# A nanobody against a DUF4442 domain-containing protein

The surface this nanobody covers is made largely of β-strands and their adjoining loops, where aromatic side chains lie among charged and polar ones. It belongs to a DUF4442 domain-containing protein from Saprospiraceae.

Target sequence: MAFDRSLAKKLSNPWKFRLWMVKSLPMGLLSGMYIQSLDEQACVVVLKERWWIRNPFGSVFWAVMGMAAELSSGALVFAHAKGRNVKFILVGVEGEFFKKVKGKSYYFCETGSDVLRSIEQIVNPNDTSVVILQVTARDEAGQLLAEFRFRWQLKKPMN

Starting nanobody: QVQLQESGGGLVQAGGSLRLSCAASGSTDSPFYMGWYRQAPGKEREQVAGIFRNGTTLYADSVKGRFTISRDNDTVYLQMNSLKPEDTAVYYCAAEIVNRERGGRLDQYWGQGTQVTVSS

Co-folded model of the target and the binder:
């Protein structure tokens, strides 16, 4: 069982992703975020600035940034886990913010090999593994805006 | 110890071209991100262009269509065409590497800078 390329293609399709978000993540739909690319190694999420996601200081609200960053890491986990009957849940997050976010921002998670390695470390049913996935937020010029680390717990169900 | 070695700067007439290069060495991990920054006299350092391991590129609006960033393993290149006097600056290479010993935090490394001067 390998990386689910069909799922990755669906999540990267704007129409199919919107349909998925209506049912599964309506706050994501409201934010205007979308997956620009998703492959075995990386996921890139784009967040367009909207007036309704700004904080009172004119920057994108940190929680909306966090949702986009979580999606970049979570989509990568999902695409690796689905074909392997692995469940996953977010158990921790850390972040640092360096510059105000104005306009379009990009959320990069490039640690797909760490996800696969963590899944492979689950030896017995009901055992767990924890992987920390790093995500960077950048503007269109590539300037570092924020850094996140997401702790994902992975588990194979009992059978 | 991670080190970045820049080359390719110099003096050029407006409308001309230059190609900068930067090689990263001394790291066990391939840089997650490599990019170019510039700093003109009296101004703050600004991001010019960047490239990820997967080939995704980002550009400042002021250089779109004129500059092209590319990457071959741990070496990054910046092809600068249609140069203008306002492109005159010290150009710095930067690399970002995920540090597993620091809980996955991002370490940033800088080159020494290379001068680009565009005359009228």
């Amino acid at each position: 069982m390998a990386f689910d390329r069909s799922l990755a293609k669906k999540l990267s399709n704007p129409w199919k992703f919107r349909l998925w978000m209506v049912k599964s993540l309506p706050m994501g739909l409201l934010s205007g975020m979308y997956i620009q690319s998703l492959d075995e190694q990386a996921c890139v999420v784009v967040l367009k600035e909207r007036w309704w996601i700004r904080n009172p200081f004119g920057s994108v609200f940190w929680a909306v940034m966090g949702m986009a960053a979580e999606l970049s890491s979570g989509a990568l986990v999902f695409a690796h886990a689905k074909g392997r009957n692995v469940k996953f849940i977010l158990v921790g997050v850390e972040g640092e913010f360096f510059k105000k976010v104005k306009g379009k921002s990009y959320y990069f998670c490039e640690t797909g090999s760490d996800v696969l390695r963590s899944i492979e470390q689950i030896v017995n049913p009901n055992d767990t593994s924890v992987v920390i996935l790093q995500v960077t937020a950048r503007d269109e010029a590539g300037q570092l805006l924020a850094e996140f680390r997401f702790r994902w717990q992975l588990k194979k169900p009992m059978n | 110890q991670v080190q970045l070695q820049e080359s390719g700067g110099g003096l050029v007439q407006a409308g001309g071209s230059l190609r900068l290069s930067c090689a990263a060495s001394g790291s066990t991990d391939s840089p997650f991100y490599m990019g170019w920054y510039r700093q003109a006299p009296g101004k703050e350092r600004e991001q010019v262009a960047g490239i990820f391991r997967n080939g995704t590129t980002l550009y400042a609006d002021s250089v779109k269509g004129r500059f092209t960033i590319s990457r071959d393993n741990d070496t990054v290149y910046l092809q600068m065409n249609s140069l203008k006097p306002e492109d005159t600056a010290v150009y710095y290479c930067a690399a970002e590497i995920v540090n597993r010993e620091r809980g996955g935090r991002l370490d940033q490394y800088w080159g020494q800078g290379t001068q680009v001067t565009v005359s009228s």

Residues are numbered sequentially along each chain, not by an antibody scheme, and all substitutions are in the nanobody. Both the structures and the changes in binding come from a computational model, and none is measured. Each variant is built on and compared with the baseline, the best design up to that point.

## 1. F52I/Y59L

In CDR2, F52 packs against target F108, E110 and R138, while Y59 makes a main-chain hydrogen bond with target E140. The variant is predicted to bind more strongly than the starting design, and it becomes the baseline.

I52 keeps F108 and E110 but lets go of R138, and L59 preserves the hydrogen bond. Binder Y33 also loses its bond to target G142, and binder L58 its contact with Y106. These losses do not explain the gain, and neither substitution can be credited alone.

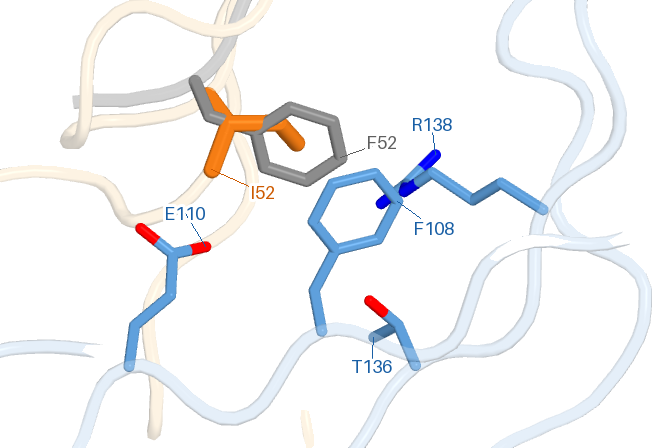
F52I, with the old side chain in gray, the new one in orange, and target F108, E110, T136 and R138 in blue. Here and below, any dashes link polar atoms that lie close in one sampled model; the text follows the consensus of the predictions, so the two can differ.

## 2. L59P

L59 holds target E140 through its backbone. Scoring places the proline variant below the baseline.

P59 makes no steady contact, and neighbouring L58 loses E140 too. Proline lacks an amide hydrogen and restricts the main chain, which probably disrupts the backbone pairing.

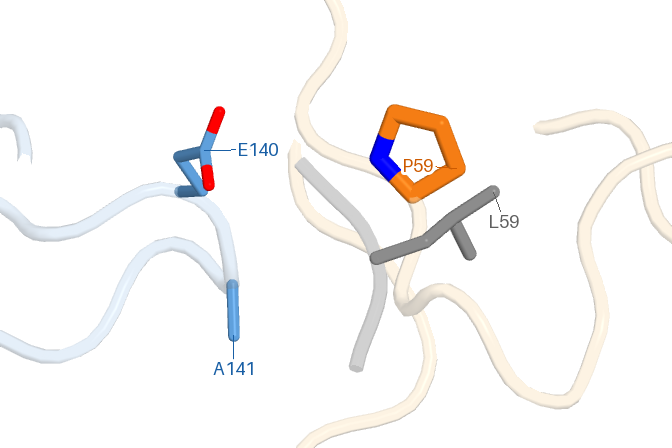
L59P beside target E140 and A141.

## 3. Y33L/L58N/G104S

Y33 in CDR1 rests on target R138, and L58 in CDR2 on F108, E140 and G142. G104 in CDR3 only grazes Q134, E147 and R149. Here the prediction is much weaker binding.

The model finds no reliable pose. Losing an aromatic ring and a hydrophobic side chain together could undermine the packing, but the three effects cannot be separated.

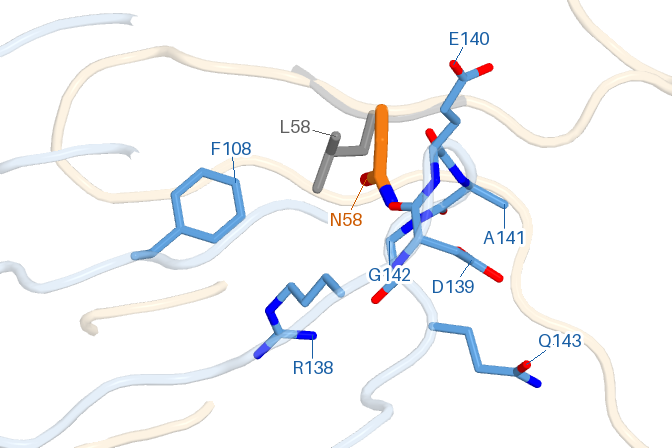
L58N, laid onto the baseline pose, with target F108 and R138 through Q143.

## 4. G104L/R105E

Next to the lightly engaged G104, R105 forms a salt bridge with target E96 and lies against target R149 despite their like charges. This variant is expected to bind far more weakly than the baseline.

L104 gains packing on target I132 and a backbone hydrogen bond to Q134. However, E105 loses the salt bridge, and binder L106 loses its bond to E147. Placing a carboxylate near target E94, E96 and E147 is a plausible cause.

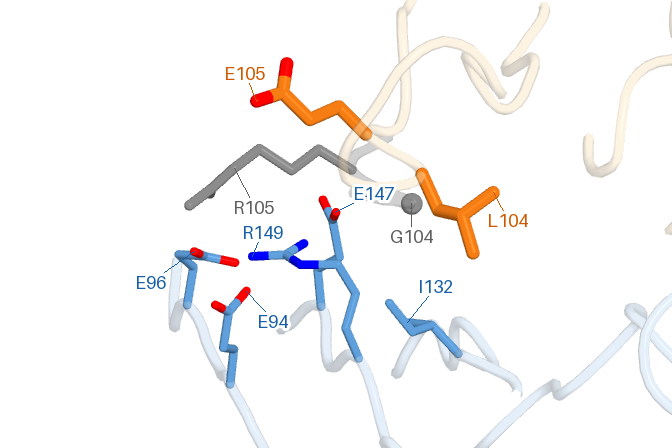
G104L/R105E with target E94, E96, I132, E147 and R149.

## 5. Y33R/I52V/L58R

Y33 contacts target R138, I52 contacts F108 and E110, and L58 spans F108, E140 and G142. Scoring puts the variant far below the baseline.

No convincing complex emerges. Two new arginines near target R138 may repel it, while valine offers F108 less surface.

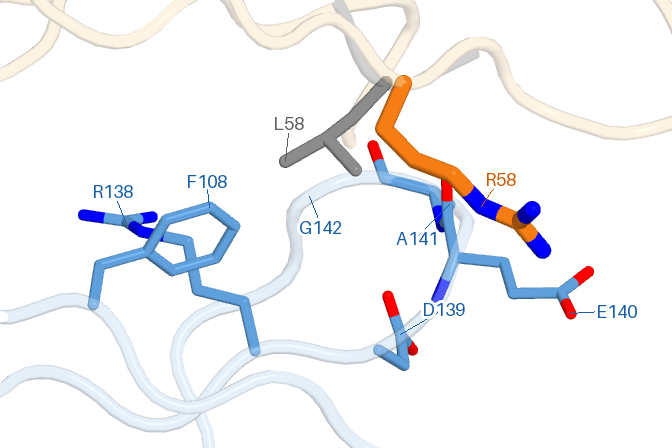
L58R, superimposed on the baseline pose, with target F108 and R138 through G142.

## 6. R100E/R105Q

Both CDR3 arginines form salt bridges, R100 with target D114 on a helix and R105 with target E96. Each also sits near a target arginine, R117 and R149 respectively. The upshot is a large predicted loss of binding.

E100 has no lasting contact, and Q105 keeps only the packing on R149. The two salt bridges appear to be worth more than relief from the nearby positive charges.

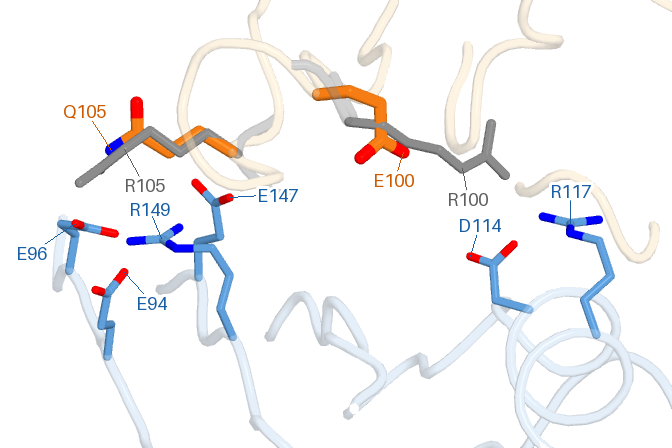
R100E/R105Q with target E94, E96, D114, R117, E147 and R149.

## 7. I52P/N54L/R105N

I52 lies on target F108 and E110, N54 in CDR2 touches A42, and R105 pairs with target E96. Predicted binding is much weaker than for the baseline.

The nanobody cannot be placed with confidence. Proline may distort CDR2 and asparagine cannot replace the salt bridge, so little can be concluded about N54L.

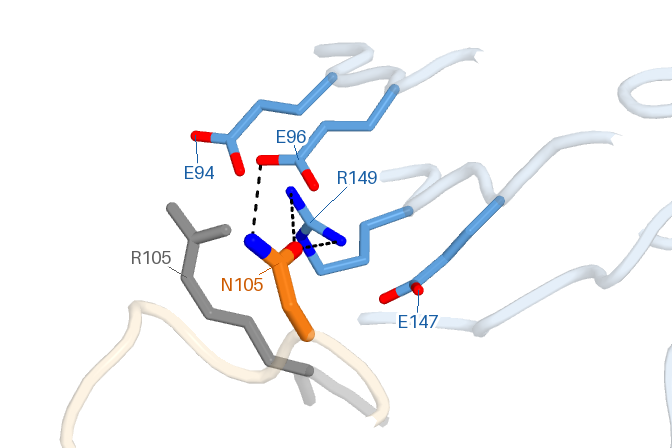
R105N with target E94, E96, E147 and R149.

## 8. L59R

The contact at L59 is its main-chain bond to target E140. The arginine variant scores about level with the baseline, which stays in place.

R59 keeps that bond and adds no salt bridge. With tyrosine, leucine and arginine all making the same contact, the position seems to matter mainly for its backbone.

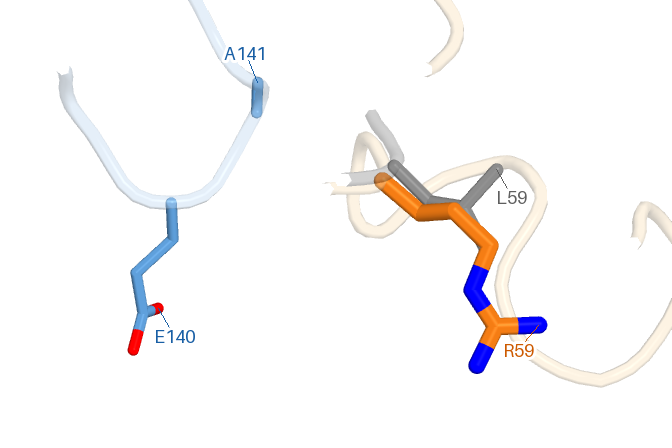
L59R beside target E140 and A141.

## 9. L106Y

L106 in CDR3 hydrogen-bonds through its backbone to target E147. With tyrosine here, predicted binding falls sharply.

There is no dependable pose. A backbone contact evidently need not leave the side chain free to vary, and the long, hydroxyl-tipped ring may fit poorly against the target's strands.

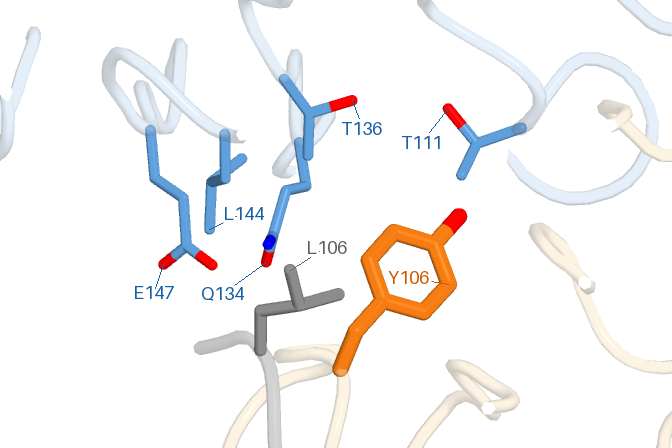
L106Y with target T111, Q134, T136, L144 and E147.

## 10. L106K

The same leucine, with its backbone bond to target E147, now becomes lysine. This variant is expected to bind far less well than the baseline.

Again the model settles on no pose, although E147 offers an opposite charge. Taken with tyrosine, this suggests that the site disfavors long side chains with polar ends.

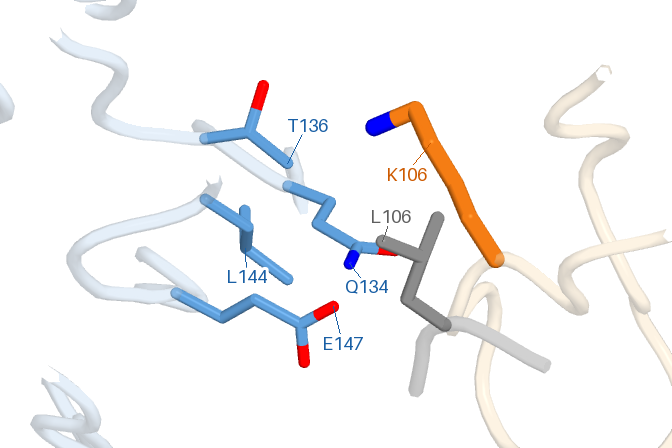
L106K with target Q134, T136, L144 and E147.

## 11. R53L/L58N

R53 in CDR2 hydrogen-bonds to target E110 through both its side chain and its backbone, and L58 covers F108, E140 and G142. Scoring ranks the pair well below the baseline, a large drop.

The binding mode is left uncertain. Leucine cannot make the arginine's side-chain bond, and asparagine is a poor stand-in for hydrophobic packing, so either could be responsible.

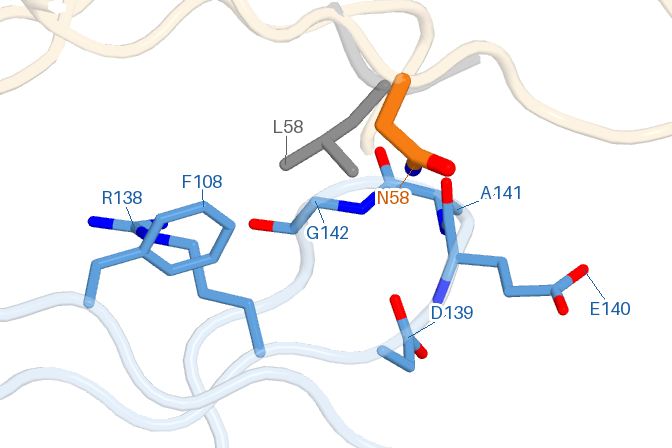
L58N, laid onto the baseline pose, with target F108 and R138 through G142.

## 12. L58R/R100W/L106Y

L58 packs on target F108, E140 and G142, R100 pairs with D114, and L106 bonds to E147. What comes out is a prediction of much poorer binding.

No trustworthy pose is found. L106Y does this by itself, so the result says little about the other two substitutions.

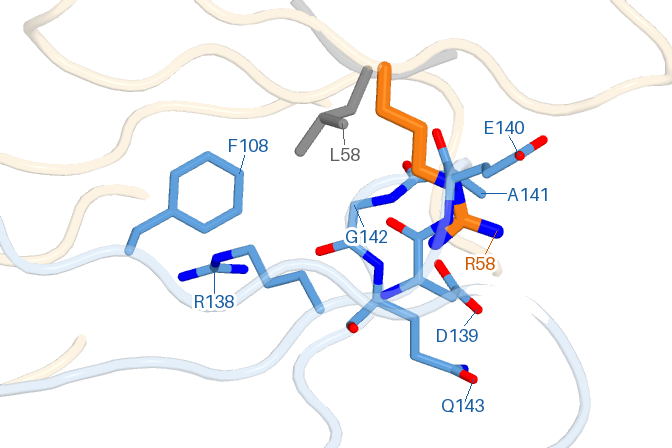
L58R, superimposed on the baseline pose, with target F108 and R138 through Q143.

## 13. N54Q

N54 touches only target A42. The glutamine variant is predicted to bind more tightly, and it is the new baseline.

Q54 keeps A42, reaches V44, hydrogen-bonds to S37 and makes a backbone bond to E110. Binder L58 also regains target Y106. One extra methylene probably lets the residue reach strands that asparagine falls short of.

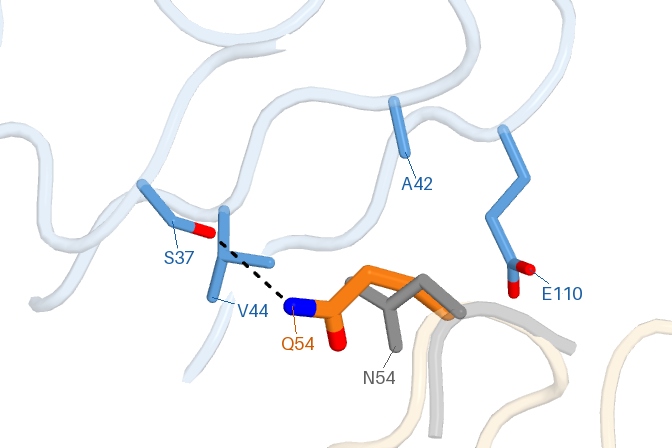
N54Q with target S37, A42, V44 and E110.

## 14. I52M

I52 packs against target F108 and E110. Scoring places methionine above the baseline, and it is carried forward.

M52 adds target R138, while binder Q54 trades its S37 bond for packing on F108 and E110. The original phenylalanine reaches R138 too, so any advantage over it may lie in how a flexible, unbranched chain fits among these residues.

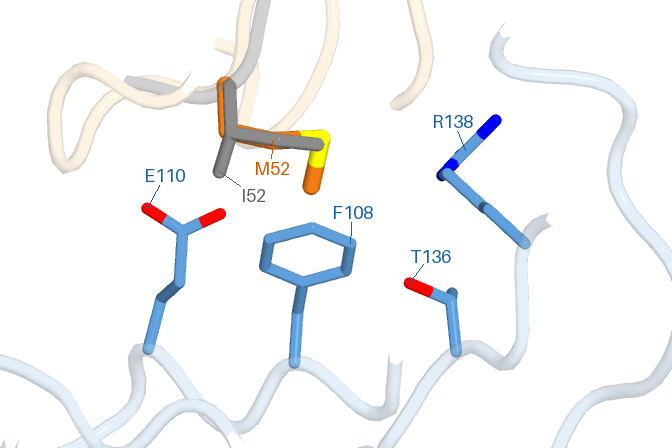
I52M with target F108, E110, T136 and R138.

## 15. F32V/Y33F/V98I

In CDR1, F32 touches target E110 and T111, and Y33 lies on R138. V98 in CDR3 contacts Q134. The net result is stronger predicted binding, and all three substitutions enter the baseline.

V32 hardly reaches E110, while F33 and I98 keep their predecessors' partners. Binder L58 gains target A141 and loses R138. The tyrosine hydroxyl appears dispensable, but the contacts do not show which change brings the benefit.

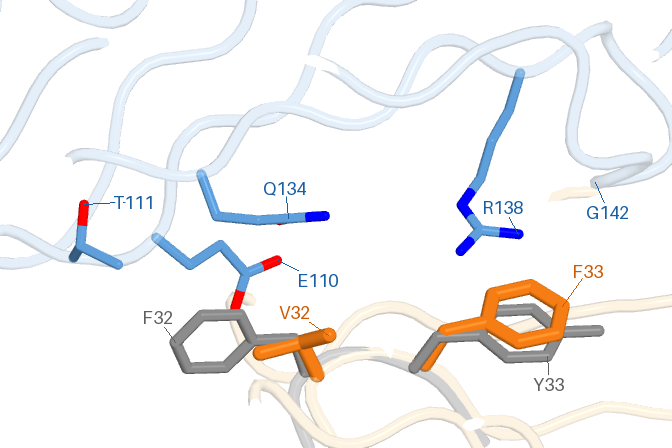
F32V/Y33F with target E110, T111, Q134, R138 and G142.

## 16. I98G/G104Y/L106F

I98 packs on target Q134, G104 skims the surface, and L106 now packs on L144 and E147 as well as bonding to E147. The variant is expected to bind more weakly than the baseline.

Y104 gains target I132, Q134 and R149, but G98 almost loses Q134. F106 contacts Q134, T136 and E147, giving up L144 and the backbone bond. The new aromatic packing apparently fails to repay these losses.

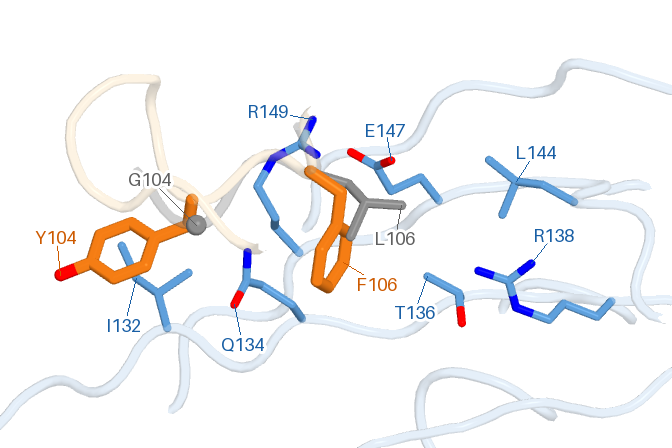
G104Y/L106F with target I132, Q134, T136, R138, L144, E147 and R149.

## 17. L58V

L58 reaches target Y106, F108, E140, A141 and G142. Scoring sets the valine variant below the baseline.

V58 retains only A141 and G142, and framework Q47 exchanges its packing on that target loop for a hydrogen bond to A141. Valine is hydrophobic but probably too short to bridge the loop and the two aromatic rings.

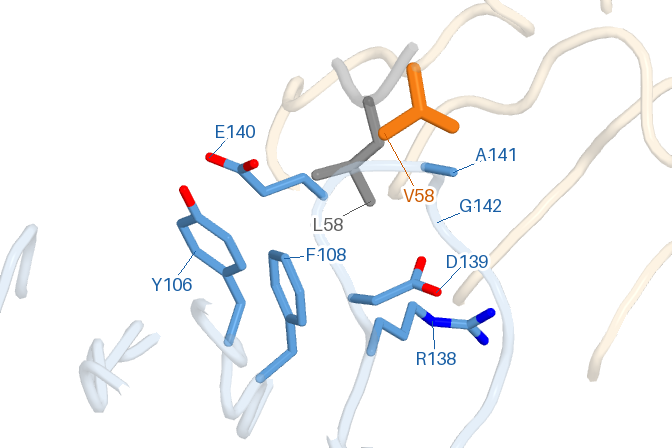
L58V with target Y106, F108 and R138 through G142.

## The final design and what the target favors

The best design is variant 15, which carries F32V/Y33F/F52M/N54Q/Y59L/V98I. It has a confidently modelled interface and is predicted to bind far better than the start.

Final nanobody: QVQLQESGGGLVQAGGSLRLSCAASGSTDSPVFMGWYRQAPGKEREQVAGIMRQGTTLLADSVKGRFTISRDNDTVYLQMNSLKPEDTAVYYCAAEIINRERGGRLDQYWGQGTQVTVSS

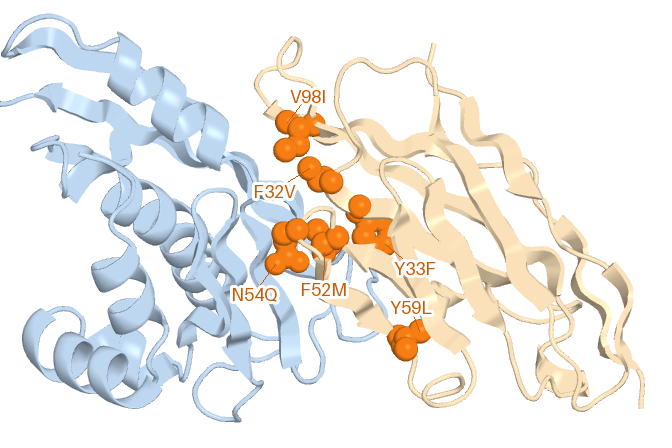
The final complex, with the target in pale blue, the nanobody in pale orange and the changed side chains as orange spheres.

The predictions favor a CDR2 that packs around target F108, with flexible methionine at binder position 52, glutamine at 54 reaching A42 and V44, and leucine at 58 spanning the aromatic rings and the loop beyond. Position 59 accepts varied side chains as long as its backbone can pair with E140. In CDR1, the better designs keep an aromatic ring at 33 against target R138.

Charged residues surround this packing. Binder R53 pairs with target E110, K64 with E140, E96 with R138, R100 with D114, and R105 with the target's own E96. These are best retained, although none is tested alone. In CDR3, the model also favors a branched hydrophobic residue at 98 and leucine at 106.

The clearest things to avoid are proline at 59, valine at 58, and tyrosine or lysine at 106, each of which lowers predicted binding by itself. Polar or charged residues at 58 and replacements for G104 or R105 appear only in poorer-scoring combinations, so the case against them is less direct.